# Fitting a minibinder to a helix-turn-helix protein

The surface our binder covers is a patchwork of helices and loops, with nonpolar side chains lying among charged ones. It belongs to a helix-turn-helix domain-containing protein from Phascolarctobacterium.

The target, possibly one domain of that protein: MMPIEDIKRNFSETLKAIMQKHGKTQGDLVKDLNFRQATVSDWLNGKKYPRMDKIEKLANYFDISINELLLQSVTVPVPASSSLSLTQQEETHIKKYRQLDADGKEEIDDIIDVKLAKLQRKAEEDVESLG

The starting binder, 63 residues long: STRDRIRRVVADFARRYRRALREGRRAVEQADKSADYEVESFVESDEDYDLFLYLLFNALRAA

The predicted pose of the binder on its target:
């Protein structure tokens, strides 16, 4: 599960990348979009995630879709996808997985699915305890 | 309660998002925007908004 701090950090990195691509600074966002400097600073430092009206303004300003801002934040920034982009731990896991027969692979796949479903239920329970 | 409404919004969004993935990217963009907009109508605190983001983005990762 991704903690809220990682979600905010991913948005910060996405916004920085878009700003760099378009040659815009924090000051440009403050001036051109009438944001407060502290608000933009909080976004860039991963302290806050903007509300929808701010997202819409940013998307229109950069001439991108809202989902480019939102969905890039969901996908973990991964080095260029290639057979060499895996971590050493992932590489080792894949090598072991490849050695399994079909039954072993199915068991691992089932375990992964069970663990992911359990994490989703735990995240929902943790949210309920926050209320 | 506000938190119960948040859970309902995210659950409904997750169902629509999974359906939209099967139907194409345009439907995904529409589904995502509608959840964020609906939450704006009743979530005022940063803590409740953080809860919404946490649930939403983890539902997106699971899809």
């Amino acid at each position: 599960m991704m903690p809220i701090e990682d979600i905010k950090r991913n948005f910060s990195e996405t916004l920085k990348a878009i700003m760099q691509k378009h040659g815009k600074t924090q000051g440009d966002l403050v001036k051109d979009l009438n944001f407060r400097q502290a608000t933009v600073s909080d976004w860039l430092n991963g302290k806050k995630y903007p509300r929808m009206d701010k997202i819409e303004k940013l998307a229109n300003y950069f001439d991108i879709s809202i989902n480019e801002l939102l969905l890039q934040s969901v996908t973990v920034p991964v080095p260029a996808s290639s057979s060499l982009s895996l971590t050493q731990q992932e590489e080792t896991h894949i090598k072991k997985y490849r050695q399994l027969d079909a039954d072993g692979k199915e068991e691992i796949d089932d375990i992964i699915d069970v663990k992911l479903a359990k994490l989703q239920r735990k995240a929902e329970e943790d949210v309920e305890s926050l209320g | 309660s506000t938190r119960d409404r948040i859970r309902r919004v995210v659950a409904d969004f997750a169902r629509r998002y999974r359906r939209a993935l099967r139907e194409g990217r345009r439907a995904v963009e529409q589904a995502d925007k509608s959840a964020d907009y609906e939450v704006e109508s009743f979530v005022e605190s940063d803590e409740d908004y953080d809860l919404f983001l946490y649930l939403l983005f983890n539902a997106l990762r699971a899809a």

Every structure and binding effect here is computed, with nothing measured. The binder's helix 2 lies against target M52, E56, I66 and N67, while its helix 3 covers the target's N-terminus, K48 through R51, and V74. Mutations are always in the binder, and each mutant is built on, and compared with, the best design so far.

## 1. E40->D and V43->S

Problem: E40 in helix 2 touches target M52 and hydrogen-bonds to its backbone. The backbone of loop residue V43 bonds to target R51. Can both side chains shrink?

Solution: Predicted affinity is lower, and the binder has no reliable placement. Aspartate may be too short for the hydrogen bond, though either mutation could be responsible.

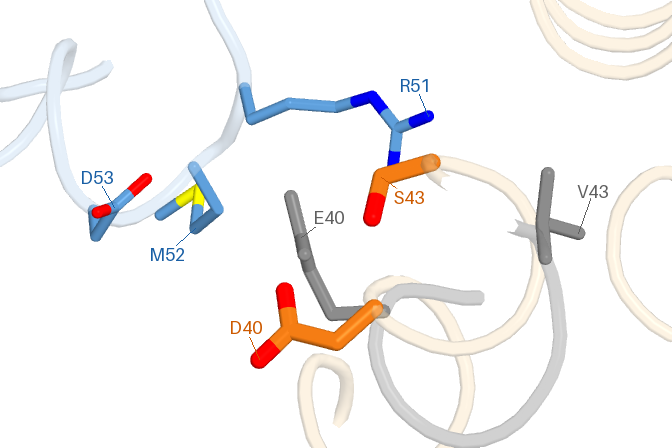
E40->D and V43->S are overlaid on the earlier pose, with old side chains gray, new ones orange and target R51, M52 and D53 blue. The close-ups each come from a single predicted structure, whose polar contacts are dashed; the description keeps to bonds found in a majority of the models.

## 2. L53->Q and F57->L

Problem: In helix 3, L53 rests on target I4 and Y49, and F57 on target I7, Y49, S73 and V74. What do glutamine and leucine do here?

Solution: They are predicted to destabilize the complex. The pose is uncertain, but losing nonpolar surface is a plausible cause.

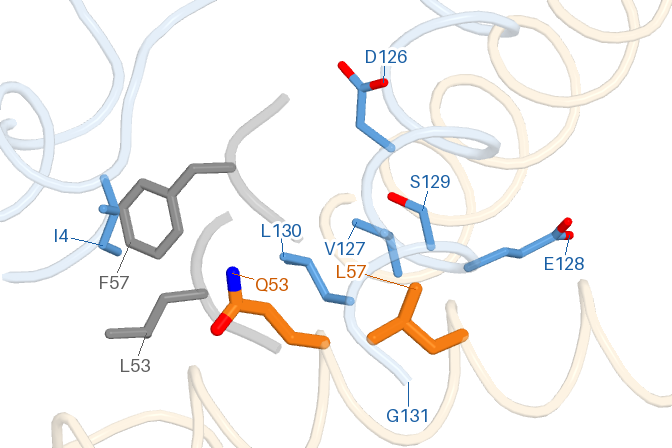
L53->Q and F57->L on the earlier pose, with target I4 and D126 through G131.

## 3. D46->P and F57->Y

Problem: D46 in helix 3 forms salt bridges with target K48 and R51. What if it becomes proline while F57, against target I7 and Y49, gains a hydroxyl?

Solution: Predicted affinity falls, with no dependable pose. Proline cannot form salt bridges, and a hydroxyl may be costly to bury.

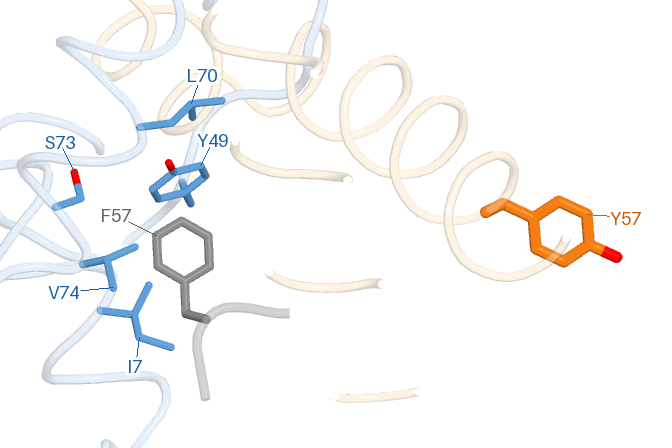
F57->Y on the earlier pose, with target I7, Y49 and V74.

## 4. Y49->E

Problem: Binder Y49 lies against target R51 and hydrogen-bonds to the backbone of target P50. Would glutamate suit that arginine?

Solution: Predicted affinity is lower. The placement is unresolved, but charge apparently cannot replace the ring's packing and reach.

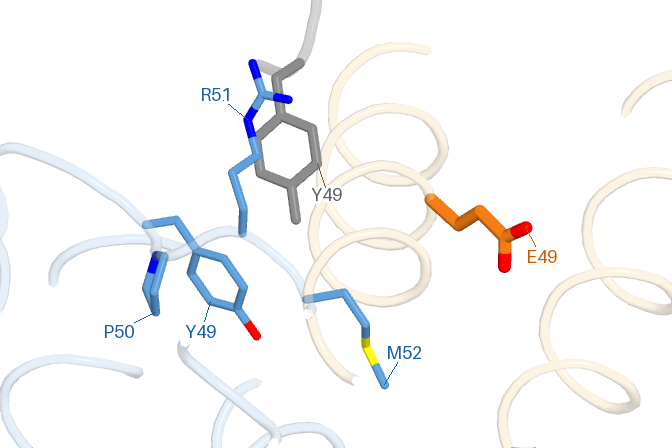
Y49->E on the earlier pose, with target P50 and R51.

## 5. L55->E and L60->G

Problem: L55 has no lasting target contact, while L60 touches target V74. Can helix 3 spare both leucines?

Solution: This mutant is predicted to destabilize the complex, and its pose is unclear. Glycine may loosen the helix, or glutamate may disturb the binder's fold.

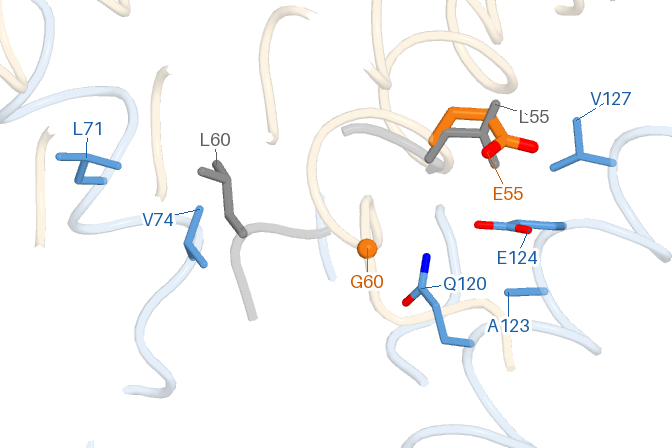
L55->E and L60->G on the earlier pose, with target L71, V74 and Q120.

## 6. R3->L and L53->K

Problem: R3 in helix 1 makes no consistent target contact, and L53 meets target I4 and Y49. What happens when one loses a charge and the other gains one?

Solution: Predicted affinity drops. No trustworthy pose emerges, though lysine probably suits this nonpolar patch poorly.

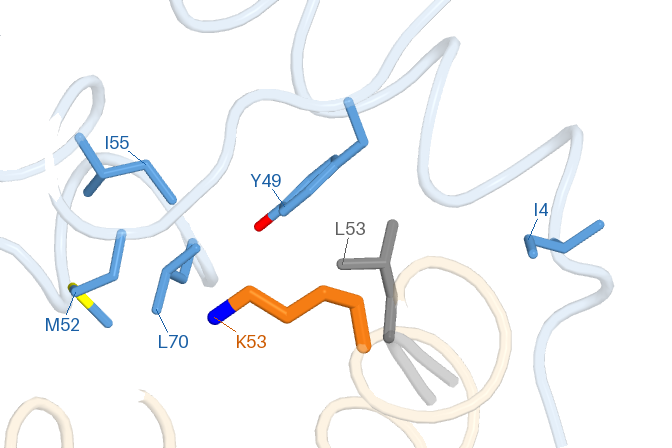
L53->K with target I4, Y49 and M52.

## 7. K33->V and R61->F

Problem: K33 in helix 2 touches target M52 and I66 and pairs with target E56. R61 in helix 3 touches target M2. Can both turn nonpolar?

Solution: Predicted affinity is about the same, but an uncertain pose leaves this unexplained. Neither mutation is kept.

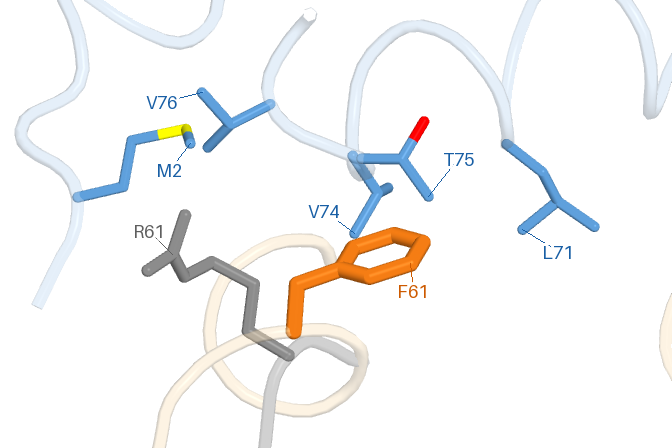
R61->F on the earlier pose, with target M2 and V74.

## 8. L60->V

Problem: L60 leans on target V74. Does shortening it matter?

Solution: Predicted affinity hardly moves, and leucine stays. The pose shifts, valine only grazes target V74, and binder K33 leaves target I66. Close packing at position 60 seems dispensable.

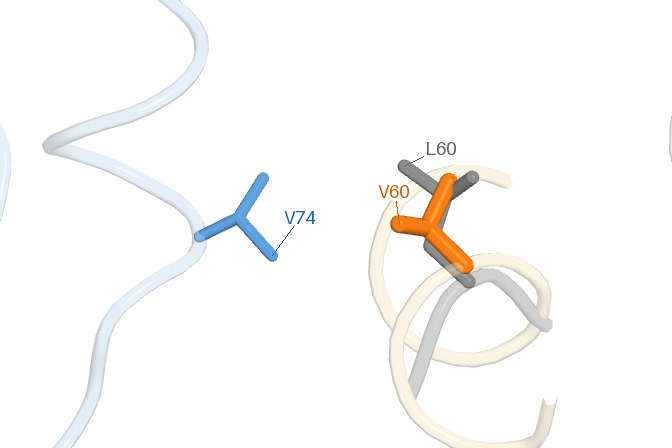
L60->V with target V74, the old binder overlaid on the new pose.

## 9. R3->Y

Problem: R3 has no regular partner on the target. What does tyrosine change?

Solution: The mutation is predicted to destabilize the complex. The binder cannot be placed reliably, and the contacts offer no explanation.

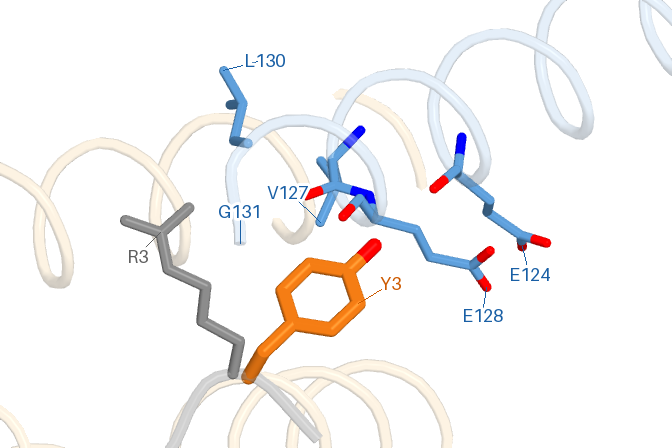
R3->Y on the earlier pose, with target E124, V127 and E128.

## 10. D36->F

Problem: D36 in helix 2 sits against target M52. How does an aromatic ring fare there?

Solution: Predicted affinity is far higher, making this the best design so far. F36 touches both M52 and L70 of the target, probably burying nonpolar surface that a carboxylate suited poorly. Binder E40 no longer sits near the like-charged target D53, while binder V43 loses its bond to target R51.

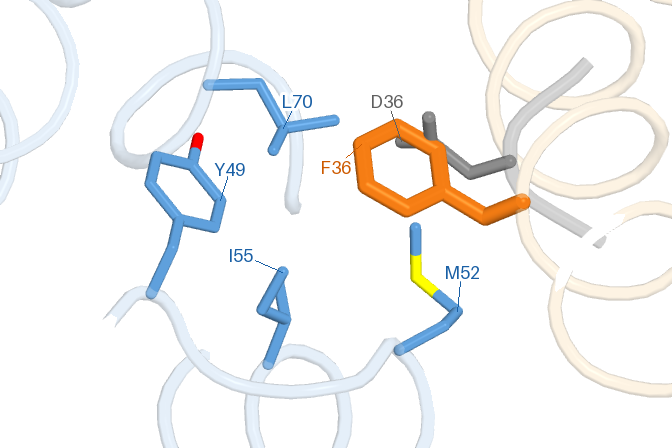
D36->F with target Y49, M52, I55 and L70.

## 11. Y37->W

Problem: Next door, Y37 now touches target M52 and E56, hydrogen-bonding to the latter. What about a larger ring?

Solution: Tryptophan is predicted to destabilize the complex. It retains only target M52, suggesting that tyrosine's bond to E56 matters.

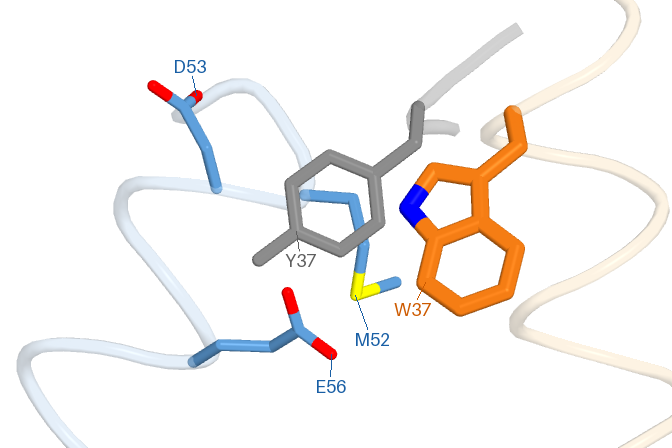
Y37->W with target M52, D53 and E56.

## 12. R25->T and K33->N

Problem: R25 in helix 2 brushes target N67, and K33 reaches target M52, E56 and I66. Will short, neutral residues serve?

Solution: Predicted affinity is lower. T25 holds no contact, and N33 only skims the surface. The lost salt bridge and packing may contribute, although mutant 7 replaces K33 without a net predicted cost.

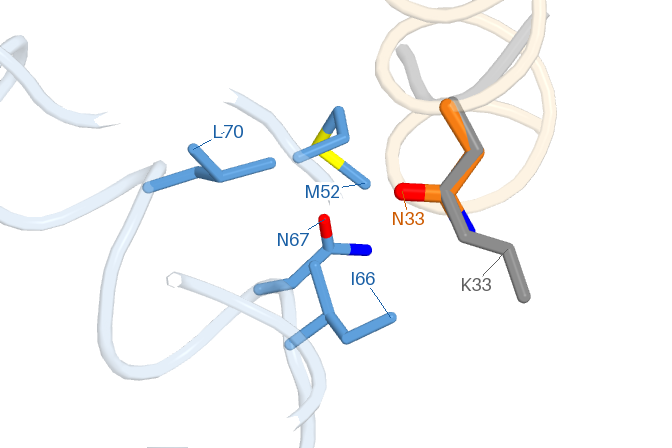
K33->N with target M52, I66 and N67, the old binder overlaid on the new pose.

## 13. L53->S and R61->Y

Problem: L53 covers target I4 and Y49, and R61 now meets target M2 and V74. What follows from serine and tyrosine?

Solution: Predicted affinity is much lower. S53 scarcely reaches its patch, Y61 keeps only target V74, and binder D46 loses its bridge to target K48. A gap at position 53 is a likely contributor, though not isolated.

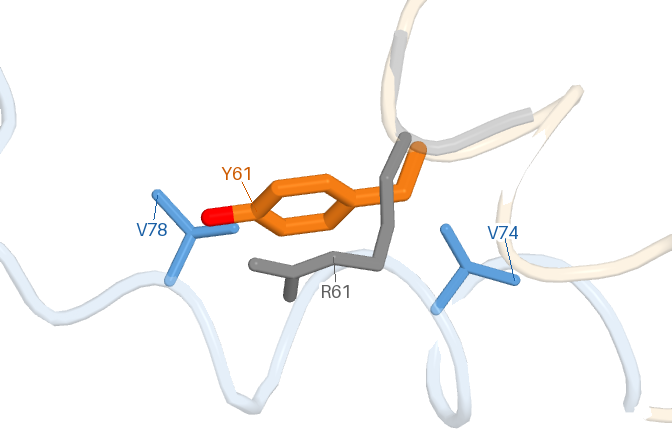
R61->Y with target V74 and V78, the old binder overlaid on the new pose.

## 14. E29->I and N58->L

Problem: E29 in helix 2 touches target I66 and N67. N58 in helix 3 touches target M1 and M2, bonding to M2's backbone. Would nonpolar replacements fit?

Solution: The pair is predicted to destabilize the complex. The pose shifts, I29 loses contact, and L58 merely grazes target L116 and Q120. Losing either foothold could explain it.

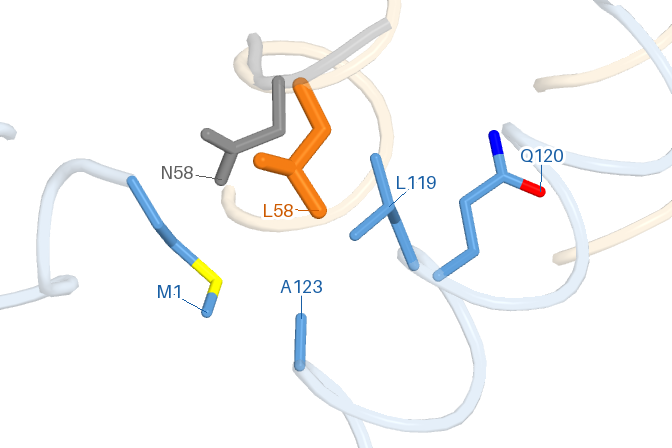
N58->L with target M1 and Q120, the old binder overlaid on the new pose.

## 15. E40->W and Y49->W

Problem: Binder E40 and Y49 both touch target R51, and bond to the target backbone at M52 and P50 respectively. How do two tryptophans compare?

Solution: They are predicted to destabilize the complex severely. W49 keeps its contacts and adds a backbone bond, but W40 loses its own, and binder K33 parts from target M52 and E56. Bulk at position 40 may disturb helix 2.

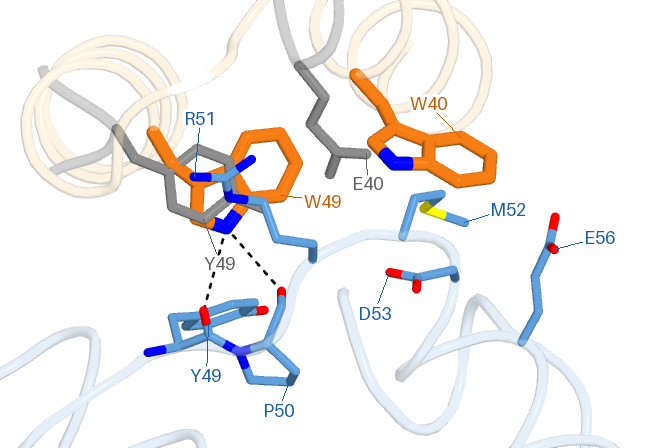
E40->W and Y49->W with target P50, R51, M52 and D53.

## 16. L53->I

Problem: L53 lies on target I4 and Y49. Does its branching matter?

Solution: Predicted affinity is essentially unchanged, so leucine remains. Isoleucine touches the same partners, suggesting that size and nonpolar character count more than shape.

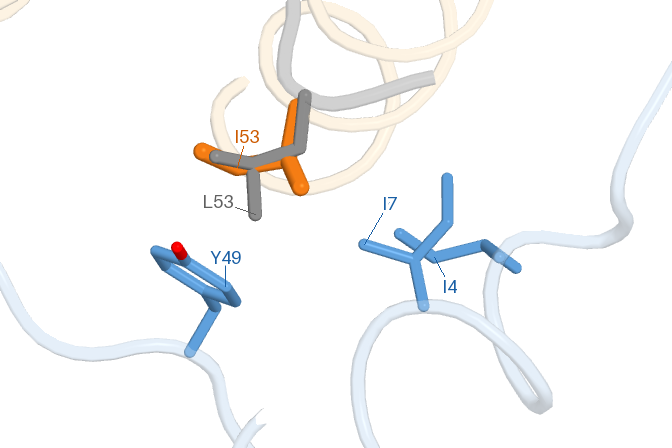
L53->I with target I4, I7 and Y49.

## 17. Y54->R and L60->I

Problem: In helix 3, Y54 covers target M1, M2 and P3, and L60 meets target V74. What do arginine and isoleucine bring?

Solution: They are predicted to stabilize the complex greatly, and both are carried forward. R54 lies against target M1 and I4, perhaps using its long aliphatic stem. Yet I60 has no persistent contact and binder N58 loses its backbone bond, so the contacts do not readily explain the gain.

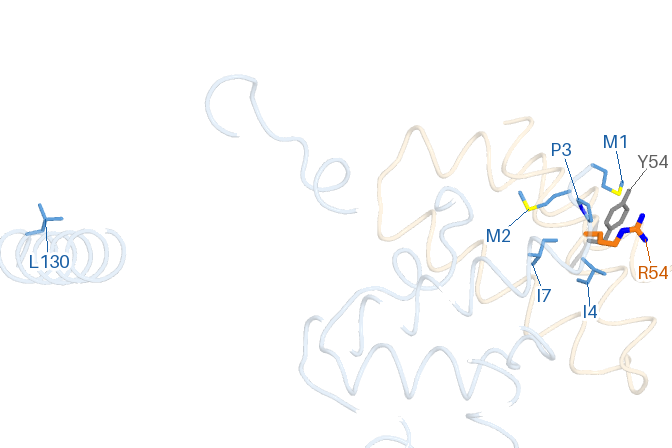
Y54->R with target M1, P3, I4 and I7.

## 18. L53->I beside R54

Problem: L53 still touches target I4 and Y49. Does isoleucine behave differently with a new neighbor?

Solution: Predicted affinity again holds level, and leucine is retained. I53 keeps both partners, and binder N58 regains its bond to target M2 without evident benefit.

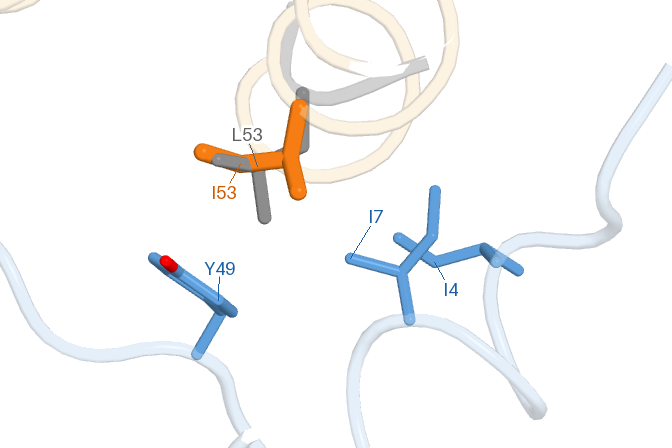
L53->I with target I4, I7 and Y49.

## 19. R25->P and D32->I

Problem: In helix 2, R25 grazes target N67 and D32 rests on target L70. How do proline and isoleucine fare?

Solution: Predicted affinity is higher, and both mutations are kept. The backbone of P25 hydrogen-bonds to target N67, I32 settles against target I66 and L71, and binder D46 gains a bridge to target R51. Covering nonpolar surface plausibly helps, though neither mutation is tested alone.

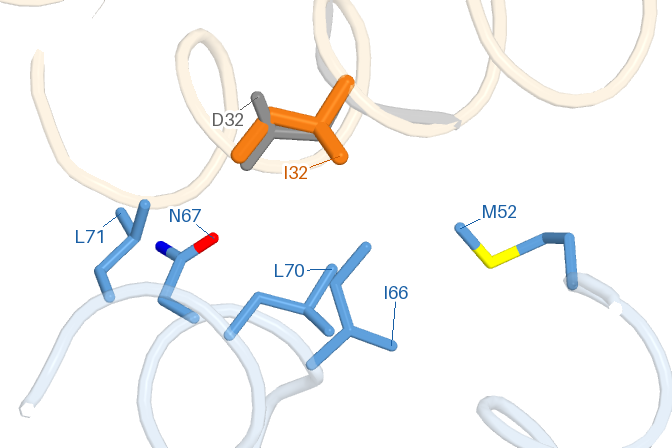
D32->I with target I66, L70 and L71, the old binder overlaid on the new pose.

## What this target wants

The best design overall carries R25->P, D32->I, D36->F, Y54->R and L60->I, and its predicted affinity is far higher than the start's, with a confidently modelled interface.

Its sequence: STRDRIRRVVADFARRYRRALREGPRAVEQAIKSAFYEVESFVESDEDYDLFLRLLFNAIRAA

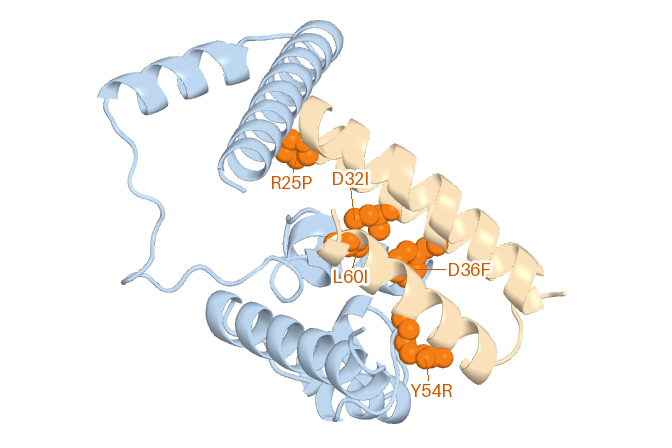
The final complex, with the target pale blue, the binder pale orange and side chains that differ from the start as orange spheres.

The predictions favor nonpolar side chains on helix 2 facing target M52, I66, L70 and L71. Binder F36 is the clearest case, while I32 is supported only together with P25. On helix 3, they favor leucine or isoleucine at 53 and phenylalanine at 57, over target I4, I7 and Y49, although the evidence against other residues there comes from paired mutations. Binder R54 and I60 are likewise favored as a pair.

Around this packing, the predictions favor keeping well-placed polar groups: binder E40 and Y49 bonding to the target backbone, binder Y37 and K33 meeting target E56, and binder D46 and D50 pairing with target R51 and K8. They argue against polar residues at binder position 53, glutamate at 49, tryptophan at 37, and tryptophans at 40 and 49 together.